# A nanobody against the strand face of PqqD

A tyrosine on a β-strand of PqqD, the cyanobacterial coenzyme PQQ synthesis protein D, offers its backbone to the CDR3 loop of our starting nanobody. Hydrophobic side chains lie nearby, with acidic loops at either end of the strand. Every structure here is a model, and each gain or loss in binding is calculated, with no measurement behind it.

Target: MTSSLKLQIPDHIVYQDIDGELVLLDLNQGVYYGLKDVGKRCWELIAENHDRAGIIEAVAQEYDVSPELLISDLDALFADFTSKGLVTIAE

Starting nanobody: EVQLVESGGGLVQPGGSLRLSCAASGGTGSIKYMGWFRQAPGKEREFVAAIRVDSGGTAYADSVKGRFTISADNSKNTAYLQMNSLKPEDTAVYYCAKLSNKKLSDWGQGTLVTVSS

Numbering is sequential along each chain, with no antibody scheme applied. Each step mutates the parent sequence, meaning the best design so far.

## CDR3 along the strand

Step 1 changes Ser100 to Gly and Leu104 to Asn. The serine pairs backbone to backbone with the target's Tyr15, and the leucine lies across Tyr15, Gln16 and Asp17. Predicted binding is essentially unchanged, so the parent stays. Gly100 loses the pairing, but Asn104 makes a backbone hydrogen bond with Gln16 and the binder's Asn101 picks up Tyr15, which may compensate.

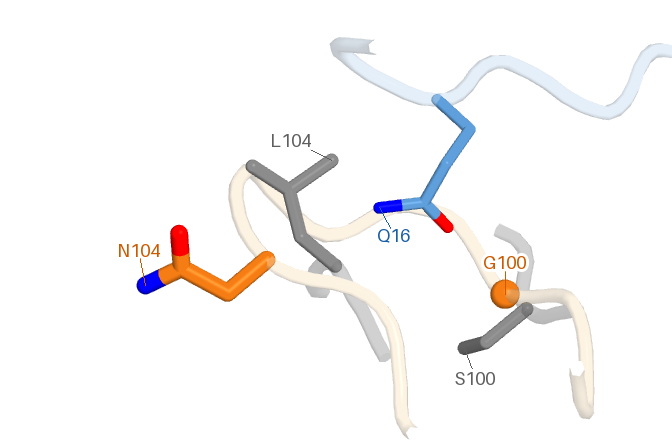
Ser100 to Gly and Leu104 to Asn near target Gln16, with old side chains gray, new ones orange and target residues blue. These views use one predicted model apiece and draw its polar contacts as dashes; the text follows the consensus of the predictions, so the two can differ.

Step 2 tries Lys103 to Pro, at a residue with a backbone hydrogen bond to the target's Tyr15, alongside Leu104 to Asp. The calculation has no real preference, and neither mutation is kept. Pro103 only grazes Tyr15 and Asp104 finds no lasting partner. New hydrogen bonds, from the binder's Asn101 to the target's Asp11 and from Ser105 to Gln16, perhaps offset the losses.

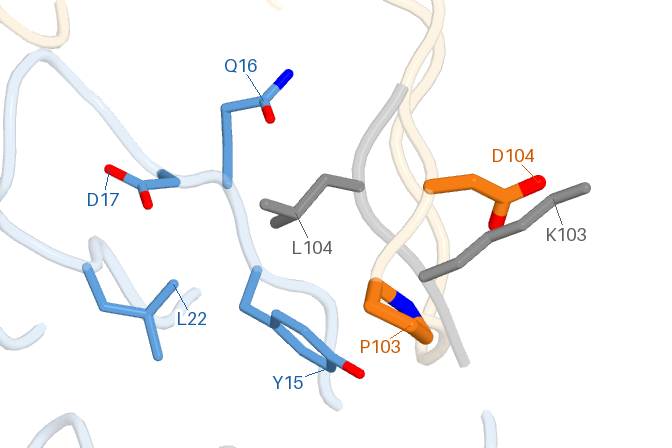
Lys103 to Pro and Leu104 to Asp beside target Tyr15, Gln16, Asp17 and Leu22.

In step 3, Lys103 to Arg is combined with Asp54 to Ser, at a CDR2 position clear of the target. The modelled interaction holds about level, and the parent stands. Arg103 retains the charge and the backbone bond to the target's Tyr15, while Ser54 remains out of contact.

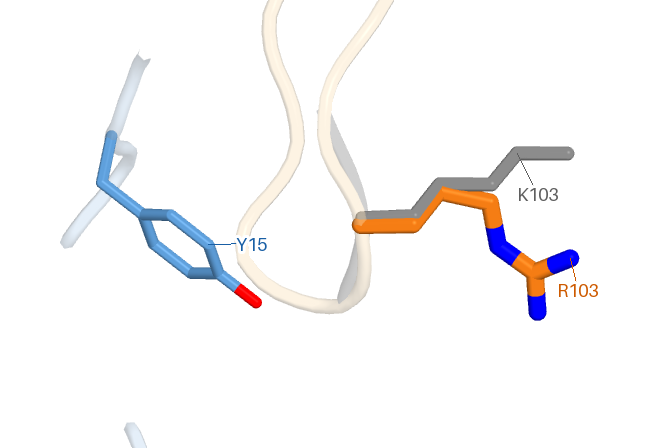
Lys103 to Arg beside target Tyr15.

## The hydrophobic face and the adjoining loops

Step 4 takes Ala59 to Gln, where CDR2 rests against the target's Gly30. This is strongly disfavored by the calculation, and no reliable complex emerges. A glycine lets a partner approach the main chain closely, so there is probably little room beyond alanine's methyl group.

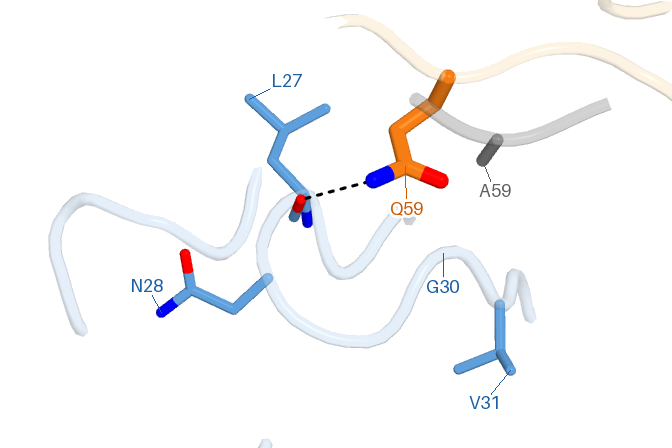
Ala59 to Gln near target Leu27, Asn28, Gly30 and Val31.

Step 5 combines Tyr33 to Trp with Ser100 to Leu, at the position paired with the target's Tyr15. The CDR1 tyrosine hydrogen-bonds to the backbone of the target's Asp11 and contacts His12, Val14 and Leu27. The pair is predicted to impair binding severely, leaving the docking uncertain. Both replacements add bulk, and either could crowd the interface.

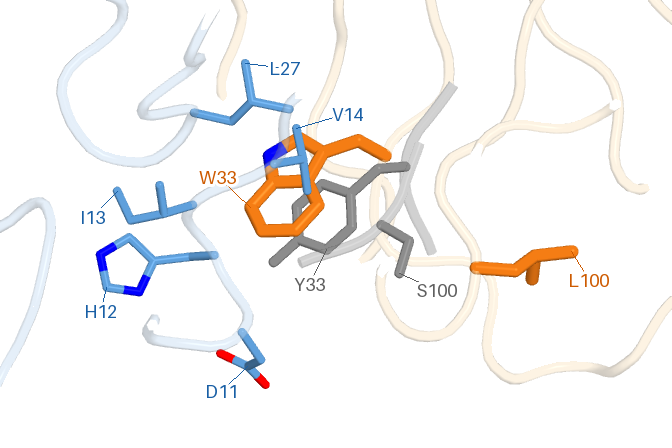
Tyr33 to Trp and Ser100 to Leu, with target Asp11, His12, Val14 and Leu27.

Step 6 is Lys102 to Leu, at another backbone hydrogen bond to the target's Tyr15. The modelled interaction gets much weaker, with no dependable placement. Leucine has the same backbone groups, so that contact does not explain it. Positive charge may matter near this acidic surface.

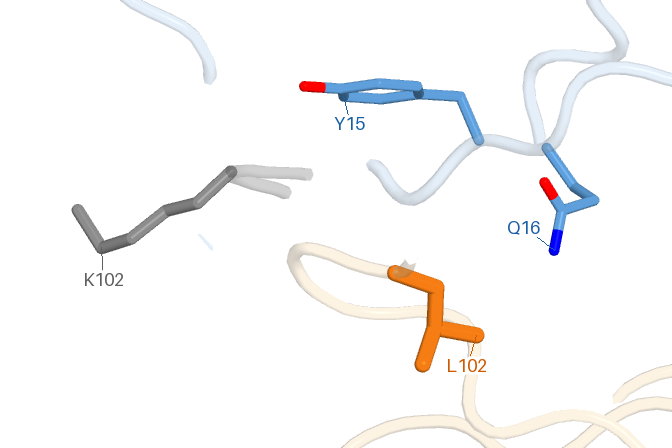
Lys102 to Leu near target Tyr15 and Gln16.

Step 7 makes Ile51 to Val and Asn101 to Leu. The isoleucine just brushes the target's Leu27, whereas the asparagine hydrogen-bonds to the backbone of Ile9 and Pro10. The variant is inferior by the score. Val51 stays peripheral, and Leu101 leans on the target's Asp11 and Val14 but cannot replace the amide's bonds. That loss, along with Ser100's pairing to the strand, is the likelier cause.

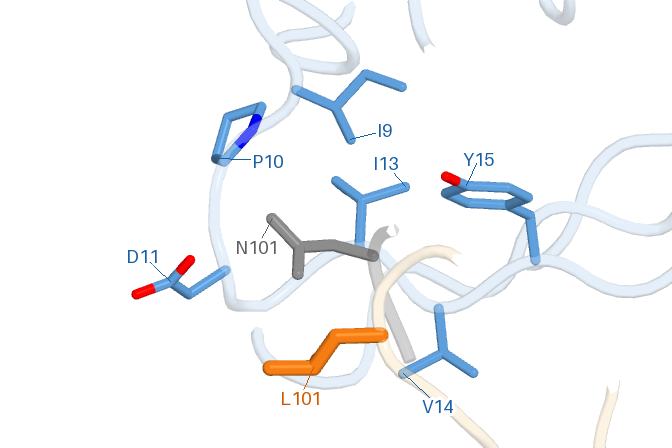
Asn101 to Leu among target Ile9, Pro10, Asp11, Val14 and Tyr15.

Step 8, Leu99 to Thr, alters the CDR3 side chain that sits on the target's Val14. It is predicted to weaken binding sharply, and the model no longer settles on a complex. Shorter and more polar, threonine presumably leaves this hydrophobic patch poorly covered.

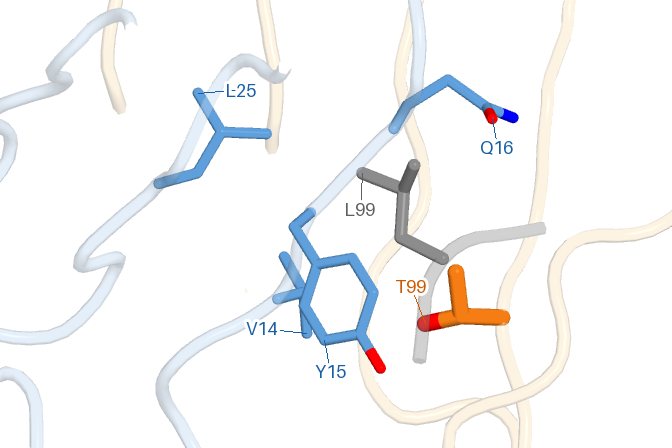
Leu99 to Thr near target Val14, Tyr15, Gln16 and Leu25.

Step 9 couples Ala59 to Tyr, opposite the target's Gly30, with Ser100 to Glu, opposite Tyr15. The calculation heavily disfavors the combination and gives no trustworthy pose. Crowding at position 59 would fit the glutamine result, though the added acid could also contribute.

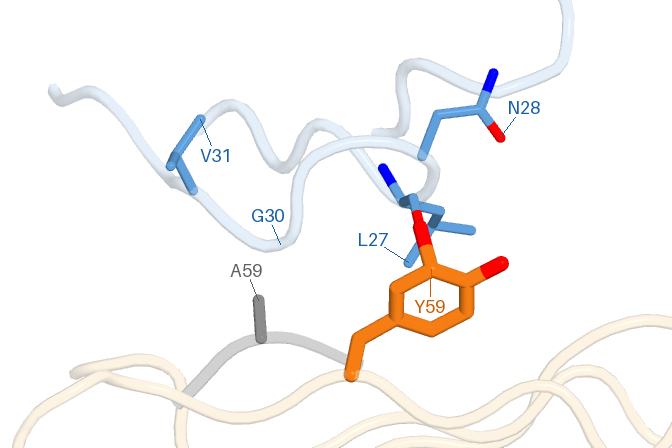
Ala59 to Tyr near target Leu27, Asn28, Gly30 and Val31.

## CDR2 at Leu27, with the CDR3 strand

Step 10 pairs Arg52 to Lys with Ser100 to Gly, again at the Tyr15 pairing. The arginine lies on the target's Leu27 and hydrogen-bonds to Asn28. Predicted binding is greatly impaired, and the pose becomes doubtful. Gly100 was tolerated in step 1, which casts suspicion on the lysine, but it had a different companion there.

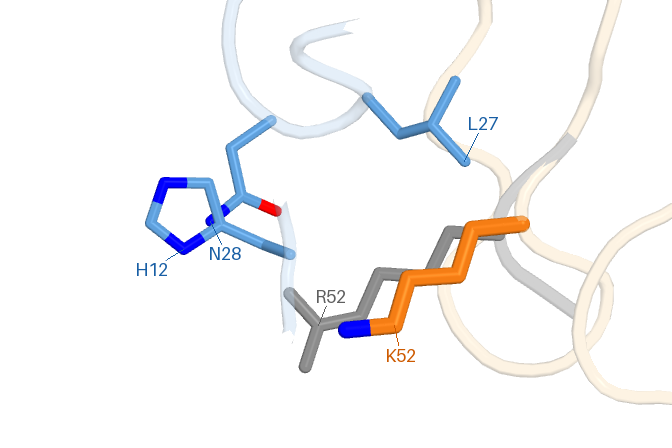
Arg52 to Lys beside target His12, Leu27 and Asn28.

Step 11 tests Arg52 to Ser alone, at the same contact with the target's Leu27 and Asn28. The mutation is predicted to improve binding and enters the parent sequence. Ser52 still touches Leu27, without the bond to Asn28. A small neutral residue may suit this hydrophobic neighbor better than a long, flexible cation.

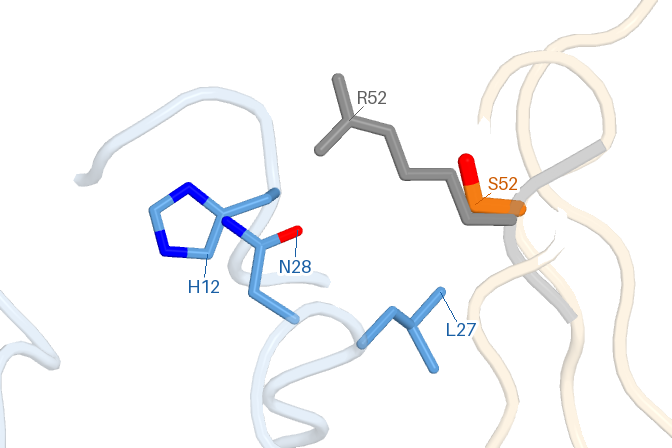
Arg52 to Ser beside target His12, Leu27 and Asn28.

Step 12 introduces Lys103 to Phe and Ser105 to Gly, whose original residues make backbone hydrogen bonds with the target's Tyr15 and Gln16, respectively. The modelled interaction gets stronger, and both are carried forward. The two bonds persist and no new contact appears, so the contacts leave the gain unexplained, and neither mutation can take sole credit.

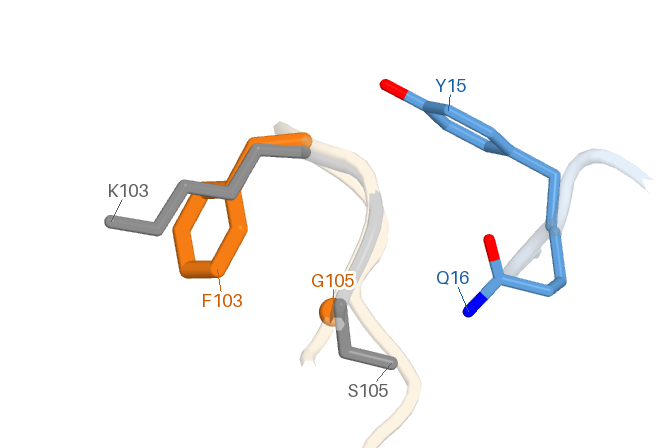
Lys103 to Phe and Ser105 to Gly along target Tyr15 and Gln16.

Step 13 is Ser52 to Asp, against the target's Leu27. This is predicted to weaken binding, so serine remains. Asp52 keeps the contact, but the binder's Tyr33 and Asn101 lose their hydrogen bonds to the backbone of the target's Ile9 to Asp11 loop. A carboxylate is plausibly costly beside a leucine, consistent with a preference for no charge here.

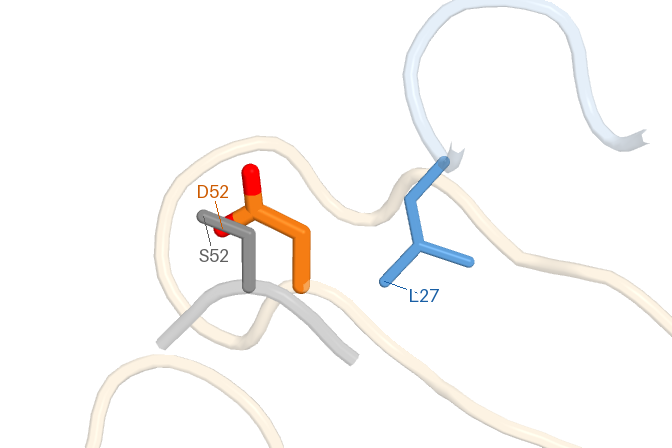
Ser52 to Asp against target Leu27.

## CDR3 at the Pro10 loop and Tyr15

Step 14 joins Ile51 to Val, at the fringe of the target's Leu27, with Asn101 to Phe. In this parent the asparagine hydrogen-bonds to the target's Ile9, Pro10 and Asp11. The variant is far inferior by the score and has no convincing docking. As in step 7, a nonpolar side chain probably leaves backbone groups unsatisfied, although both variants also carry Val51.

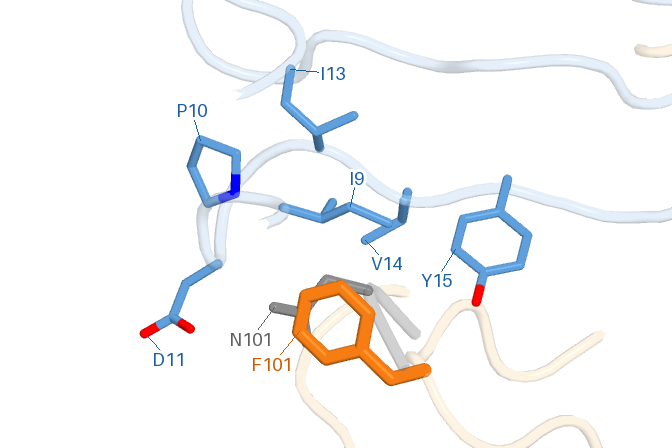
Asn101 to Phe among target Ile9, Pro10, Asp11, Val14 and Tyr15.

Step 15 makes Asn101 to Gln at that same loop, and Leu104 to Asn over the target's Tyr15 to Asp17. The calculation favors the pair, which becomes part of the parent. Gln101 hydrogen-bonds to the backbone of the target's Pro10 and Ile13 and also engages Tyr15. Asn104 makes little contact, while the binder's Phe103 now lies on Tyr15 and Lys102 loses its bond there. The longer amide may fit the loop better, but it is not tested alone.

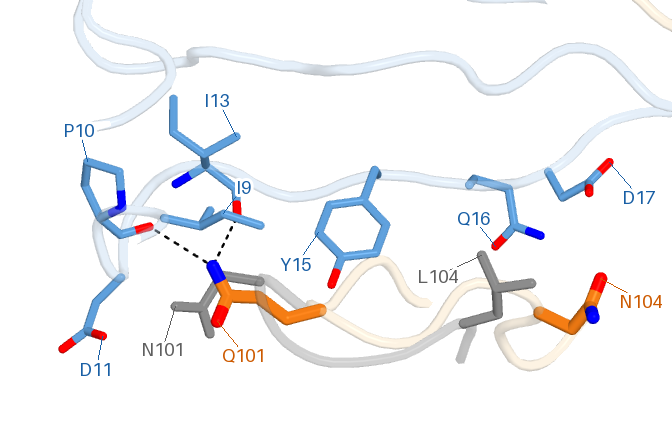
Asn101 to Gln and Leu104 to Asn, with target Pro10, Ile13, Tyr15, Gln16 and Asp17.

Step 16 changes Ser100 to Ala and Lys102 to Phe. The serine still pairs with the target's Tyr15, which the lysine now only skims. Modelled binding becomes far weaker, without a reliable pose, and the parent is retained. This echoes the leucine at 102, though losing the serine hydroxyl may matter too.

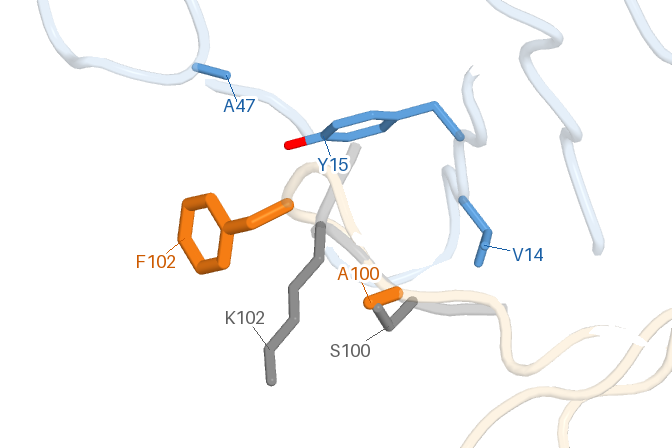
Ser100 to Ala and Lys102 to Phe near target Val14, Tyr15 and Ala47.

## What PqqD asks of a binder

The best design comes from step 15 and carries Arg52 to Ser, Asn101 to Gln, Lys103 to Phe, Leu104 to Asn and Ser105 to Gly. It has a confidently modelled interface and is predicted to bind far better than the start.

Final nanobody: EVQLVESGGGLVQPGGSLRLSCAASGGTGSIKYMGWFRQAPGKEREFVAAISVDSGGTAYADSVKGRFTISADNSKNTAYLQMNSLKPEDTAVYYCAKLSQKFNGDWGQGTLVTVSS

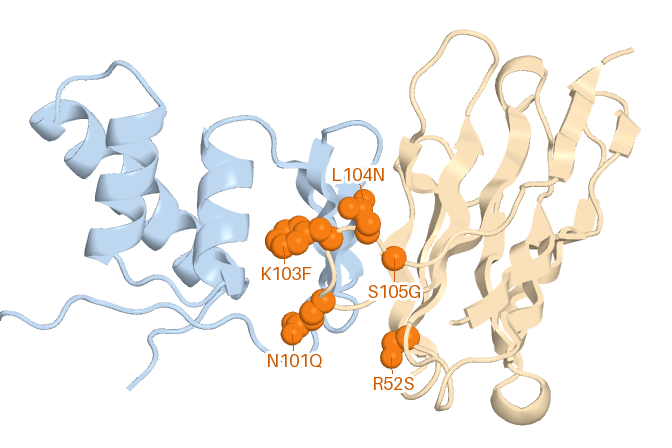
The whole final complex, with PqqD pale blue, the nanobody pale orange and the mutated side chains as orange spheres.

The predictions favor a CDR3 that follows the target's Tyr15 to Asp17 strand through backbone hydrogen bonds at binder positions 100, 101, 103 and 105. An amide at 101 suits the backbone around the target's Pro10. In the final model, the binder's Phe103 nestles among the target's Tyr15, Leu22, Trp43, Glu44 and Ala47, while position 104 appears permissive.

Hydrophobic coverage completes the interface. The binder's Tyr33 and Leu99 cover the target's Val14, and the framework's Phe37, Phe47 and Trp107, never varied here, meet Ile18, Val23, Leu25 and Tyr32. CDR2 does best with small neutral residues: Ser52 against the target's Leu27 and Ala59 against Gly30.

The calculations argue against bulk at binder position 59, charge at 52, a small polar residue at 99 and hydrophobic replacements for Lys102. Nonpolar residues at 101 and larger ones at 33 or 100 also look unfavorable, although these were only tried alongside other mutations.